Side-chain edits in an antibody Fv designed against an Alcanivorax antitoxin

The target is the antitoxin Xre/MbcA/ParS toxin-binding domain-containing protein from Alcanivorax sp. 1008, possibly represented here by a single domain.

Target sequence: MYPETSLNEGLMAGANKPQPTKRIATALAADVLGSPENAKAWLNTPNAALGSKKPADLLSTQAGTNQVCSVLYAIQYGGAV

Starting Fv, numbered sequentially along each chain: VH: EVQLVESGGGLVQPGGSLRLSCAASGFTFSDVSMHWVRQAPGKGLEWVASIDPSDGSTSYADSVKGRFTISADTSKNTAYLQMNSLRAEDTAVYYCARDLDDDVFFLGFDYWGQGTLVTVSS VL: DIQMTQSPSSLSASVGDRVTITCRASQSVFFALAWYQQKPGKAPKLLIYSALILDSGVPSRFSGSRSGTDFTLTISSLQPEDFATYYCQQHLSDPFTFGQGTKVEIK

Predicted complex (target, then binder):
């Protein structure tokens, strides 16, 4: 079974691939960190994995939002701590 | 004191057009997303459209795509809903609402206007 | 689209009762769920956002909870001013869909 993928879909995958919005990134933080309050604290705390910037300050650009989400996924899949 | 005041509702025939306005005060328009939500008589709430005035990005419910256009004028602190090709099922009270996108959270729709009635009838 | 299924559609209760309203999302919305109160002829009023956080000025008898895609609004001791219709809404992504509403009536 599989998804029928046209050449245009394959070529356009990066252009049409949904990128996380700020709204998605902040919601992901709450889910990964266990509560909205934990997410607020984390987003407002300088983070070494982000060059000692507050994650919230990176959400003004798509590139920064992608970085914040990457760190959150690393926390989720790295497991502990 | 945050205020949202809708205007522009009224009676219109099917196929007609109306433009709704949502005048905002007490906050900086570029810091929020603005939404239109409608409620048909005796029915529940239905999200209609959204705009982020900072970059102009918009989204629409499937029921209104191609017929309605949301826009904003940040210099007037006003959002608009242009409604074309109106149908009887568009009859509703139309609310505008703000969704604060400041800092680290979106806070849900924390302020609403009082609504403006649109009636689409022959 | 994310569907929000709210239950019950209506309930009757007495002042002082504990009231629980549930809302189920058709897929994960994380904590991005809001609760609104609406009285007849009035605009909705935000009660709770991010599933758990009371909006400013909302009485502490209101609370929210989340278990996966199941969300609840609880009024611990119903007051006369709480007779209204309540709506849940996911605020994660467009379309920002609402539940169908729960009318809370005086018994």
């Amino acid at each position: 079974m599989y998804p029928e993928t046209s050449l245009n879909e394959g070529l356009m995958a990066g252009a049409n691939k949904p990128q996380p919005t700020k709204r998605i990134a902040t919601a992901l933080a709450a889910d990964v960190l266990g509560s909205p309050e934990n997410a607020k604290a984390w987003l407002n705390t300088p983070n070494a994995a982000l060059g000692s910037k507050k994650p919230a300050d990176l959400l003004s650009t798509q590139a920064g939002t992608n970085q914040v989400c990457s760190v959150l996924y690393a926390i989720q899949y790295g497991g502990a701590v | 004191e945050v205020q949202l005041v809708e205007s522009g509702g009224g009676l219109v025939q099917p196929g007609g057009s109306l433009r709704l306005s949502c005048a905002a005060s007490g906050f900086t328009f570029s810091d929020v997303s603005m939404h239109w939500v409608r409620q048909a008589p005796g029915k529940g709430l239905e999200w209609v459209a959204s705009i982020d005035p900072s970059d102009g990005s918009t989204s629409y419910a499937d029921s209104v795509k191609g017929r309605f256009t949301i826009s904003a004028d940040t210099s007037k602190n006003t959002a608009y809903l242009q409604m074309n090709s109106l149908r009887a099922e568009d009859t509703a009270v139309y609310y505008c609402a703000r969704d604060l996108d400041d800092d680290v959270f979106f806070l849900g729709f924390d302020y609403w206007g009082q609504g403006t009635l649109v009636t689409v009838s022959s | 689209d994310i569907q929000m299924t709210q239950s019950p559609s209506s309930l009757s209760a007495s002042v002082g009762d504990r009231v629980t309203i549930t809302c189920r999302a058709s897929q994960s919305v994380f904590f991005a769920l809001a609760w609104y109160q609406q009285k007849p002829g009035k605009a909705p009023k935000l009660l709770i956002y991010s599933a758990l956080i009371l909006d400013s000025g909302v009485p502490s008898r209101f609370s929210g909870s989340r278990s996966g895609t199941d969300f609840t609004l609880t009024i611990s001791s119903l007051q006369p001013e709480d007779f209204a219709t309540y709506y849940c809404q996911q605020h994660l992504s467009d379309p920002f869909t609402f539940g169908q509403g729960t009318k809370v009536e005086i018994k």

All structures and effects on binding described here come from computational prediction, not from measurement.

1. With the starting design as the reference, the first candidate carries VL L52V/S93P/F96S. VL Leu52 rests on the target's Pro36, while in CDR-L3, Phe96 packs against the target's Arg23 and Ser93 only grazes it. The calculation strongly disfavors this candidate. VL Val52 still reaches Pro36, but neither new CDR-L3 residue holds a steady contact, and CDR-H3 loses interactions with the target's Lys22 and Thr26. Removing the ring beside Arg23 may unsettle the neighboring loop, although the proline could also contribute.

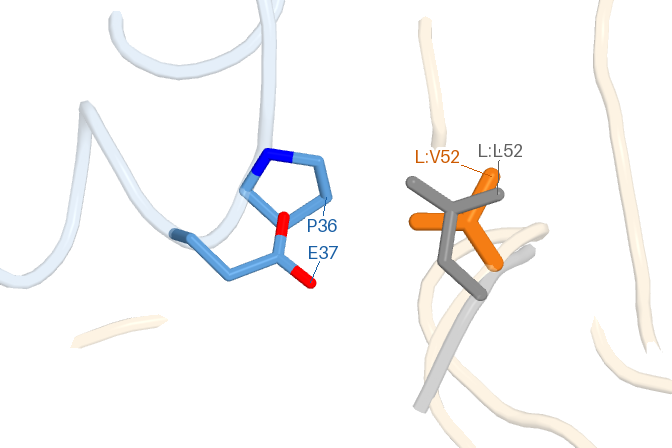
VL L52V near the target's Pro36 and Glu37, with the old side chain in gray, the new one in orange and target residues in blue. Throughout, dashed lines are the polar contacts of just the one model drawn; the text goes by what most predictions agree on, which may be fewer bonds.

2. The single edit VL F31L replaces a CDR-L1 ring that lies across the target's Ala30, Asp31, Gly34, Ser35 and Pro36, where a helix gives way to a short loop. A weaker binder is expected. The leucine retains only Ala30 and Pro36. Hydrophobicity alone therefore seems insufficient here: a flat ring probably covers this stretch of backbone better than a smaller, branched side chain.

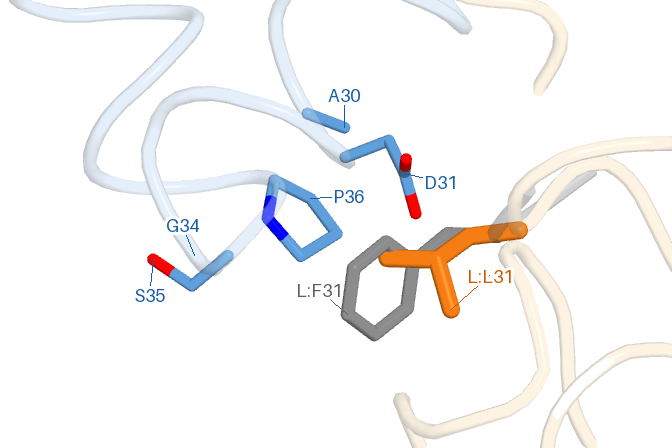
VL F31L with the target's Ala30, Asp31 and Gly34 to Pro36.

3. VH D99S/F106M alters two CDR-H3 residues: Asp99, which forms a salt bridge with the target's Arg23, and Phe106, which packs against its Lys22 and Arg23. The candidate is heavily disfavored by the calculation. No reliable bound arrangement emerges, so new contacts cannot be assigned. Withdrawing both a countercharge and an aromatic partner from Arg23 plausibly removes an anchor of the complex.

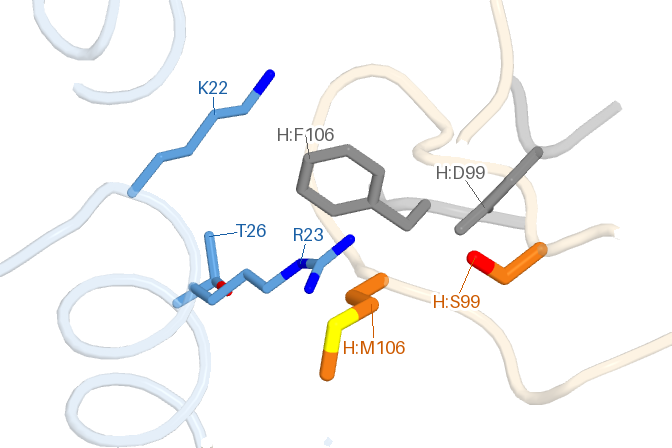
VH D99S/F106M beside the target's Lys22, Arg23 and Thr26.

4. In VH F105Y/F106D, the edits fall on adjacent rings, Phe105 contacting the target's Thr26, Pro36, Ala39 and Lys40, and Phe106 its Lys22 and Arg23. This candidate is expected to bind more weakly than the reference. VH Tyr105 keeps only Lys40, and VH Asp106 hardly reaches Arg23. Although an acid might seem suited to two basic residues, it makes no salt bridge, suggesting that this position serves mainly to cover their long side chains.

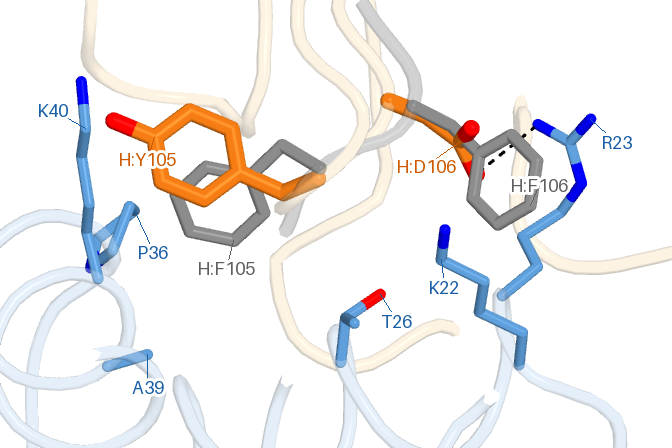
VH F105Y/F106D among the target's Lys22, Arg23, Thr26, Pro36, Ala39 and Lys40.

5. The next candidate combines VH F106L with VL F31L/S93L. These replace the ring on the target's Lys22 and Arg23, the ring spanning its Ala30 to Pro36, and the serine at the edge of Arg23. Predicted binding is much weaker. VH Leu106 shifts to the target's Ala27, VL Leu31 holds only Ala30, and the salt bridge from VH Asp101 to Lys22 disappears. VL Leu93 gains the target's Ile24, apparently too little to offset the loss of both rings.

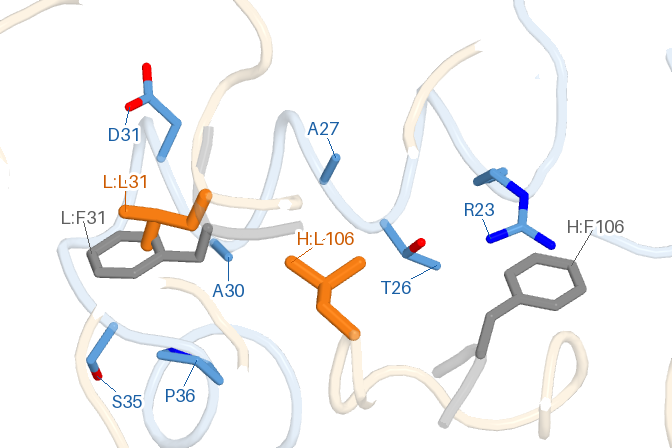
VH F106L and VL F31L with target residues including Arg23, Ala27, Ala30 and Pro36.

6. VH D99E lengthens the acid paired with the target's Arg23 by one methylene group. The calculation favors this candidate, which becomes the reference. Glutamate makes the same salt bridge, so the contacts alone do not explain the gain. Its extra reach may allow a more relaxed approach to the guanidinium group.

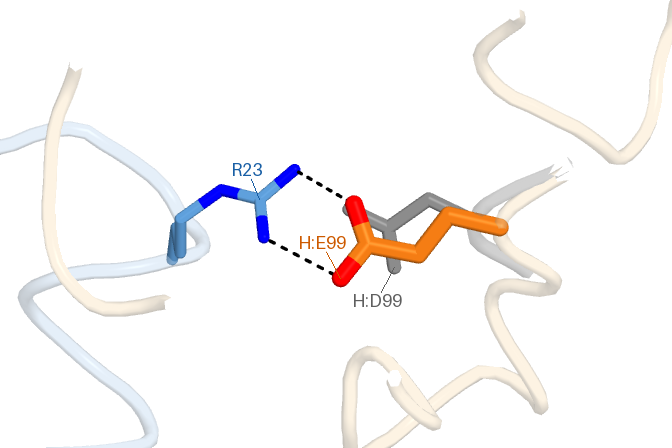
VH D99E next to the target's Arg23.

7. VH E99Y is joined by VL S28Q/F96W. In the reference, VH Glu99 and VL Phe96 both engage the target's Arg23, and VL Ser28 touches its Thr5. The result is expected to be a far weaker binder. VH Tyr99 offers Arg23 only a neutral hydrogen bond, VL Trp96 scarcely meets it, and VL Gln28 has no stable partner. CDR-H3 also rearranges, losing the salt bridge between VH Asp101 and Lys22. Aromatic bulk seems a poor substitute for charge pairing, though no edit is isolated.

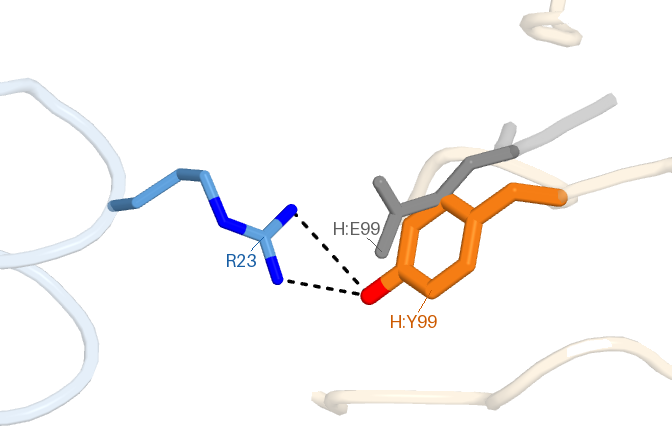
VH E99Y with the target's Arg23.

8. This candidate brings together VH F105L and VL F30A/A32N. VH Phe105 contacts the target's Thr26, Pro36, Ala39 and Lys40; VL Phe30 covers its Ala27, Leu28 and Asp31; and VL Ala32 just brushes Ala27. A stronger binder is expected, and all three edits enter the reference. VH Leu105 keeps Pro36 and Lys40, VL Ala30 keeps Ala27, and VL Asn32 lightly touches Arg23 and Ala27. VL Phe31 loses the target's Asp31, but VH Asp103 progresses from a backbone hydrogen bond with Lys22 to a salt bridge. Smaller side chains may let the loops settle more favorably, but the credit belongs to the set.

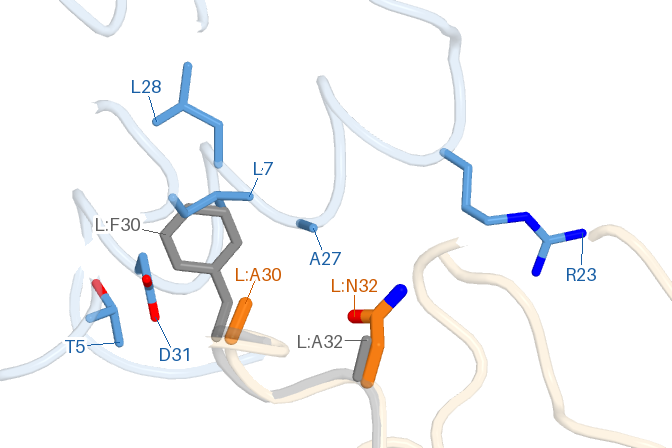
VL F30A/A32N with target residues including Arg23, Ala27, Leu28 and Asp31.

9. VH D103P/F106M with VL F31M changes that newly paired aspartate, the ring over the target's Lys22 and Arg23, and the ring over its Gly34 loop. The combination is sharply disfavored by the calculation. VH Pro103 makes a backbone hydrogen bond to the target's Thr26, VH Met106 only skims Thr26 and Ala27, and VL Met31 finds no lasting contact. The target's Pro36 also loses VH Leu105, VL Ser50 and VL Leu52. Flexible methionines probably cannot position the interface as the rings do, and the lost charge may compound this.

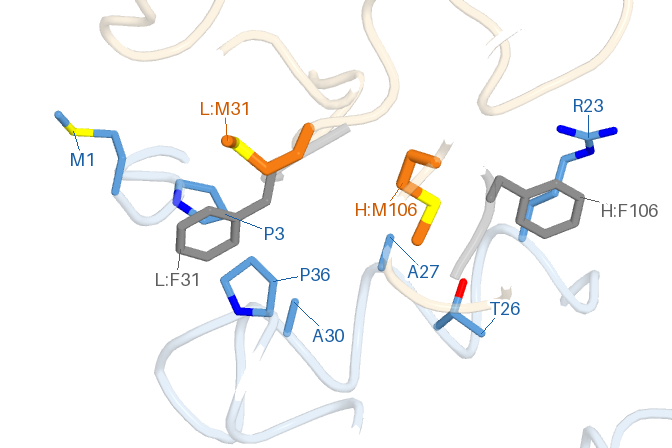
VH F106M and VL F31M with target residues including Arg23, Thr26, Ala27, Ala30 and Pro36.

10. VH F106Y adds a hydroxyl to the ring on the target's Lys22 and Arg23, while VL S50D puts an acid in place of a CDR-L2 serine touching its Pro36. Predicted binding is essentially unchanged, and the reference is retained. VH Tyr106 still packs on Arg23, though not Lys22, and VL Asp50 meets Pro36 as VL Leu52 slips away. Keeping a ring at VH 106 may explain the tolerance.

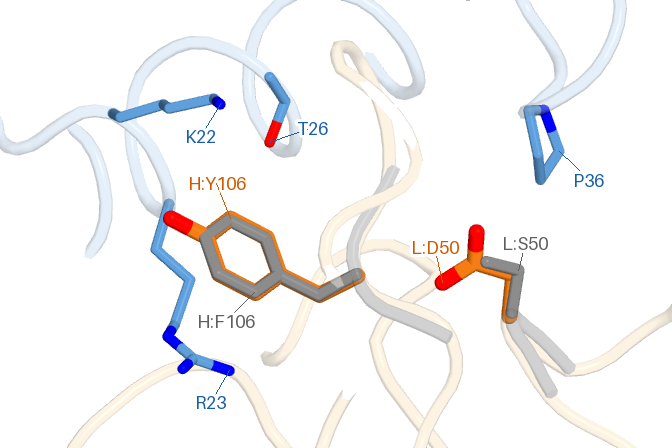
VH F106Y and VL S50D near the target's Lys22, Arg23, Thr26 and Pro36.

11. The edits here are VH L105E and VL N32G/F96L. VH Leu105 lies against the target's Pro36 and Lys40, VL Asn32 borders its Arg23 and Ala27, and VL Phe96 packs on Arg23. The calculation disfavors the candidate by a wide margin. VH Glu105 gains a salt bridge with Lys40 but gives up Pro36, VL Gly32 makes no steady contact, and VL Leu96 stays on Arg23. VH Phe106 also loses Lys22. The new ion pair, which must compete with water, probably fails to repay the lost packing.

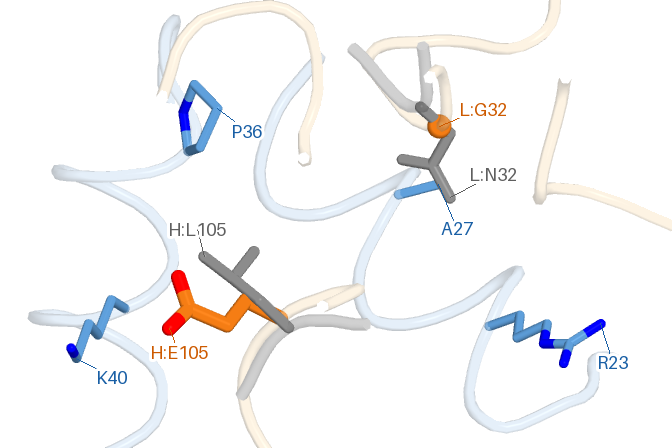
VH L105E and VL N32G with the target's Arg23, Ala27, Pro36 and Lys40.

12. VH L105K and VL F31W act on either side of the target's Pro36, where the leucine also contacts Lys40 and the phenylalanine also covers Ala30, Gly34 and Ser35. This candidate is expected to be a much weaker binder. VH Lys105 disengages, perhaps repelled by Lys40. VL Trp31 keeps most of the old contacts but misses Gly34, and VL Leu52 leaves Pro36. Either the added charge or the larger ring could be responsible.

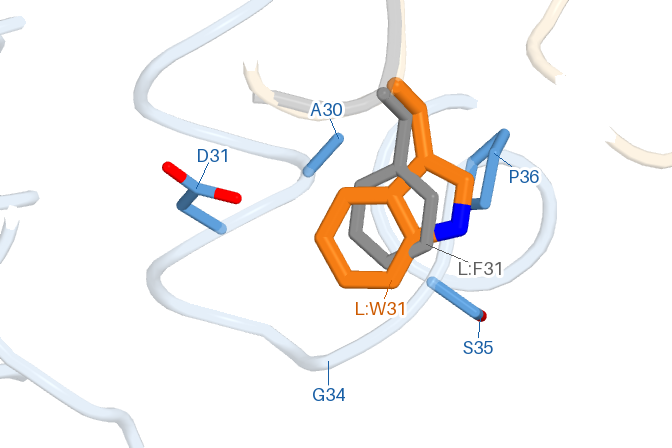
VL F31W beside the target's Ala30, Asp31 and Gly34 to Pro36.

13. VL F31R/H91E introduces charges in place of the ring on the target's Gly34 loop and the CDR-L3 histidine that makes a backbone hydrogen bond to its Arg23. The pair is strongly disfavored by the calculation. VL Glu91 preserves that bond, and salt bridges form from VL Arg31 to the target's Asp31 and from VH Asp102 to its Lys40. However, the ring's packing is gone, and VH Asp103 and Phe106 both release Lys22. The new charge pairs seem to come at the cost of a better overall fit.

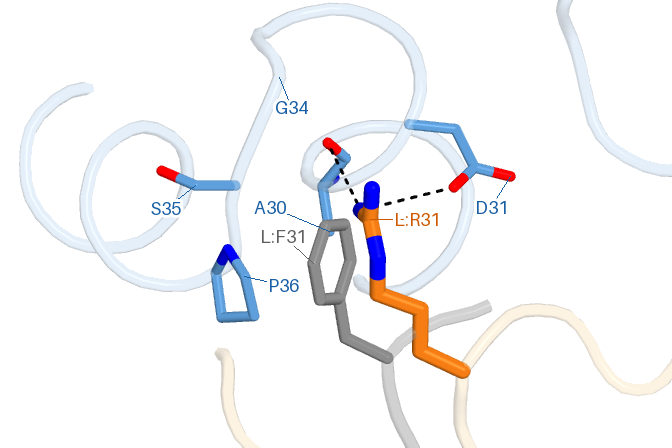
VL F31R with the target's Ala30, Asp31 and Gly34 to Pro36.

14. VL F31Y/H91Y places tyrosines at the same two positions, replacing the phenylalanine on the target's Ala30 and Gly34 to Pro36, and the histidine bonded to its Arg23. The candidate is expected to be a stronger binder and is adopted as the reference. VL Tyr31 preserves the ring's packing and adds a hydrogen bond to the backbone of Gly34, while VL Tyr91 maintains the backbone bond to Arg23. The added bond is an attractive explanation, although a contribution from VL Tyr91 cannot be excluded.

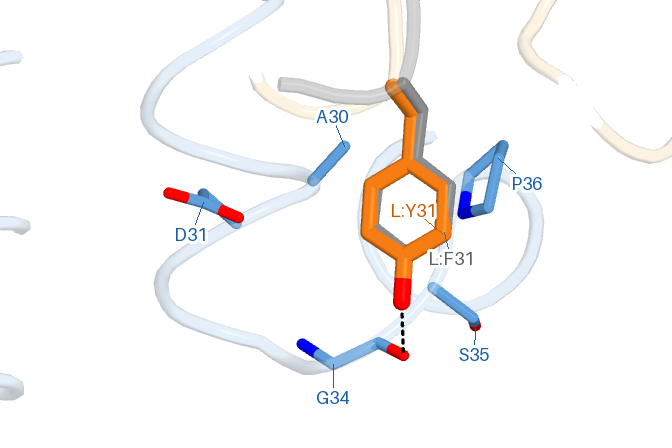
VL F31Y alongside the target's Ala30, Asp31 and Gly34 to Pro36.

15. VH D101S/D103G with VL F96L replaces both aspartates paired with the target's Lys22, along with a ring against its Arg23. Weaker binding is predicted. VH Ser101 and VL Leu96 have no steady contacts, and VH Gly103 merely brushes the target's Ala56. Leaving Lys22 without its acidic partners is a likely cost, as is the lost packing on Arg23.

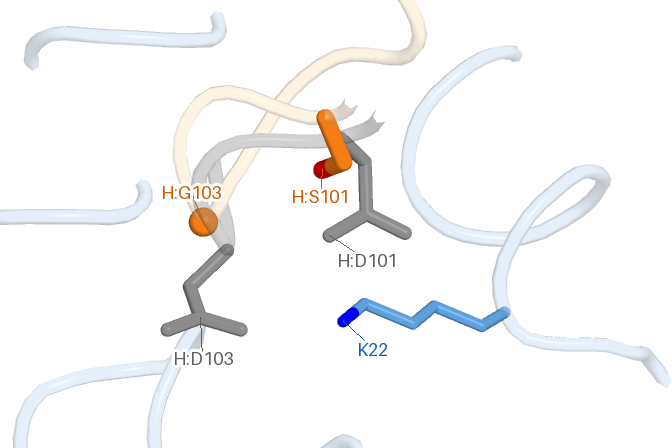
VH D101S/D103G near the target's Lys22.

16. VH V104L/L107V/F109L exchanges hydrophobic residues within CDR-H3. Val104 packs against the target's Lys40 and Leu43, whereas Leu107 and Phe109 have no regular contact with the target. The calculation shows no clear preference, so the reference stands. VH Leu104 keeps Lys40 and trades Leu43 for Asn44, and the other two positions remain outside the interface. This edge of the site appears to accept either aliphatic side chain.

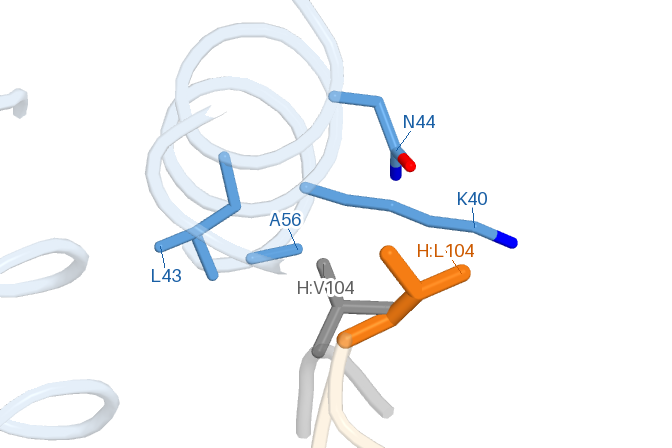
VH V104L with the target's Lys40, Leu43, Asn44 and Ala56.

The best design overall is candidate 14, which carries VH D99E/F105L and VL F30A/F31Y/A32N/H91Y. It is expected to be a far stronger binder than the starting design, and its interface is predicted with confidence.

Final sequence: VH: EVQLVESGGGLVQPGGSLRLSCAASGFTFSDVSMHWVRQAPGKGLEWVASIDPSDGSTSYADSVKGRFTISADTSKNTAYLQMNSLRAEDTAVYYCARELDDDVLFLGFDYWGQGTLVTVSS VL: DIQMTQSPSSLSASVGDRVTITCRASQSVAYNLAWYQQKPGKAPKLLIYSALILDSGVPSRFSGSRSGTDFTLTISSLQPEDFATYYCQQYLSDPFTFGQGTKVEIK

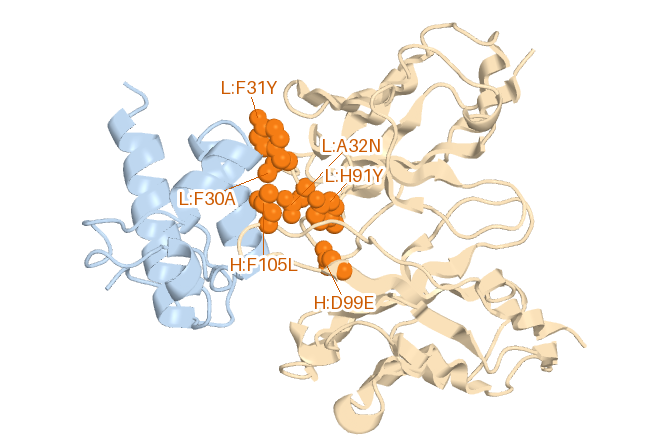
The final complex, with the target in pale blue, the binder in pale orange and side chains that differ from the start as orange spheres.

The predictions favor a binder that surrounds the target's Lys22 and Arg23 with both acids and rings. Arg23 pairs with VH 99, where glutamate is preferred to aspartate, and Lys22 with VH Asp101 and Asp103. Packing comes from VL Phe96 and from phenylalanine, or possibly tyrosine, at VH 106, while VL Tyr91 supplies a backbone hydrogen bond. The target's stretch from Ala30 to Pro36 calls for a single aromatic ring at VL 31, with tyrosine able to bond to Gly34 as well. Around Pro36 and Lys40, the calculation favors moderate aliphatic side chains at VH 104 and 105, and alanine suffices at VL 30. In support, VL Ser50 and Leu52 meet Pro36, VL Leu92 meets Ile24, and the framework residue VL Arg66 pairs with the target's Asp31.

Although most of the evidence comes from combined edits, the predictions argue against removing the acids facing Lys22 and Arg23, replacing the rings at VH 106 or VL 31 with non-aromatic residues, changing VL Phe96, or placing either charge at VH 105. Candidates that trade established packing for a new salt bridge are expected to bind more weakly.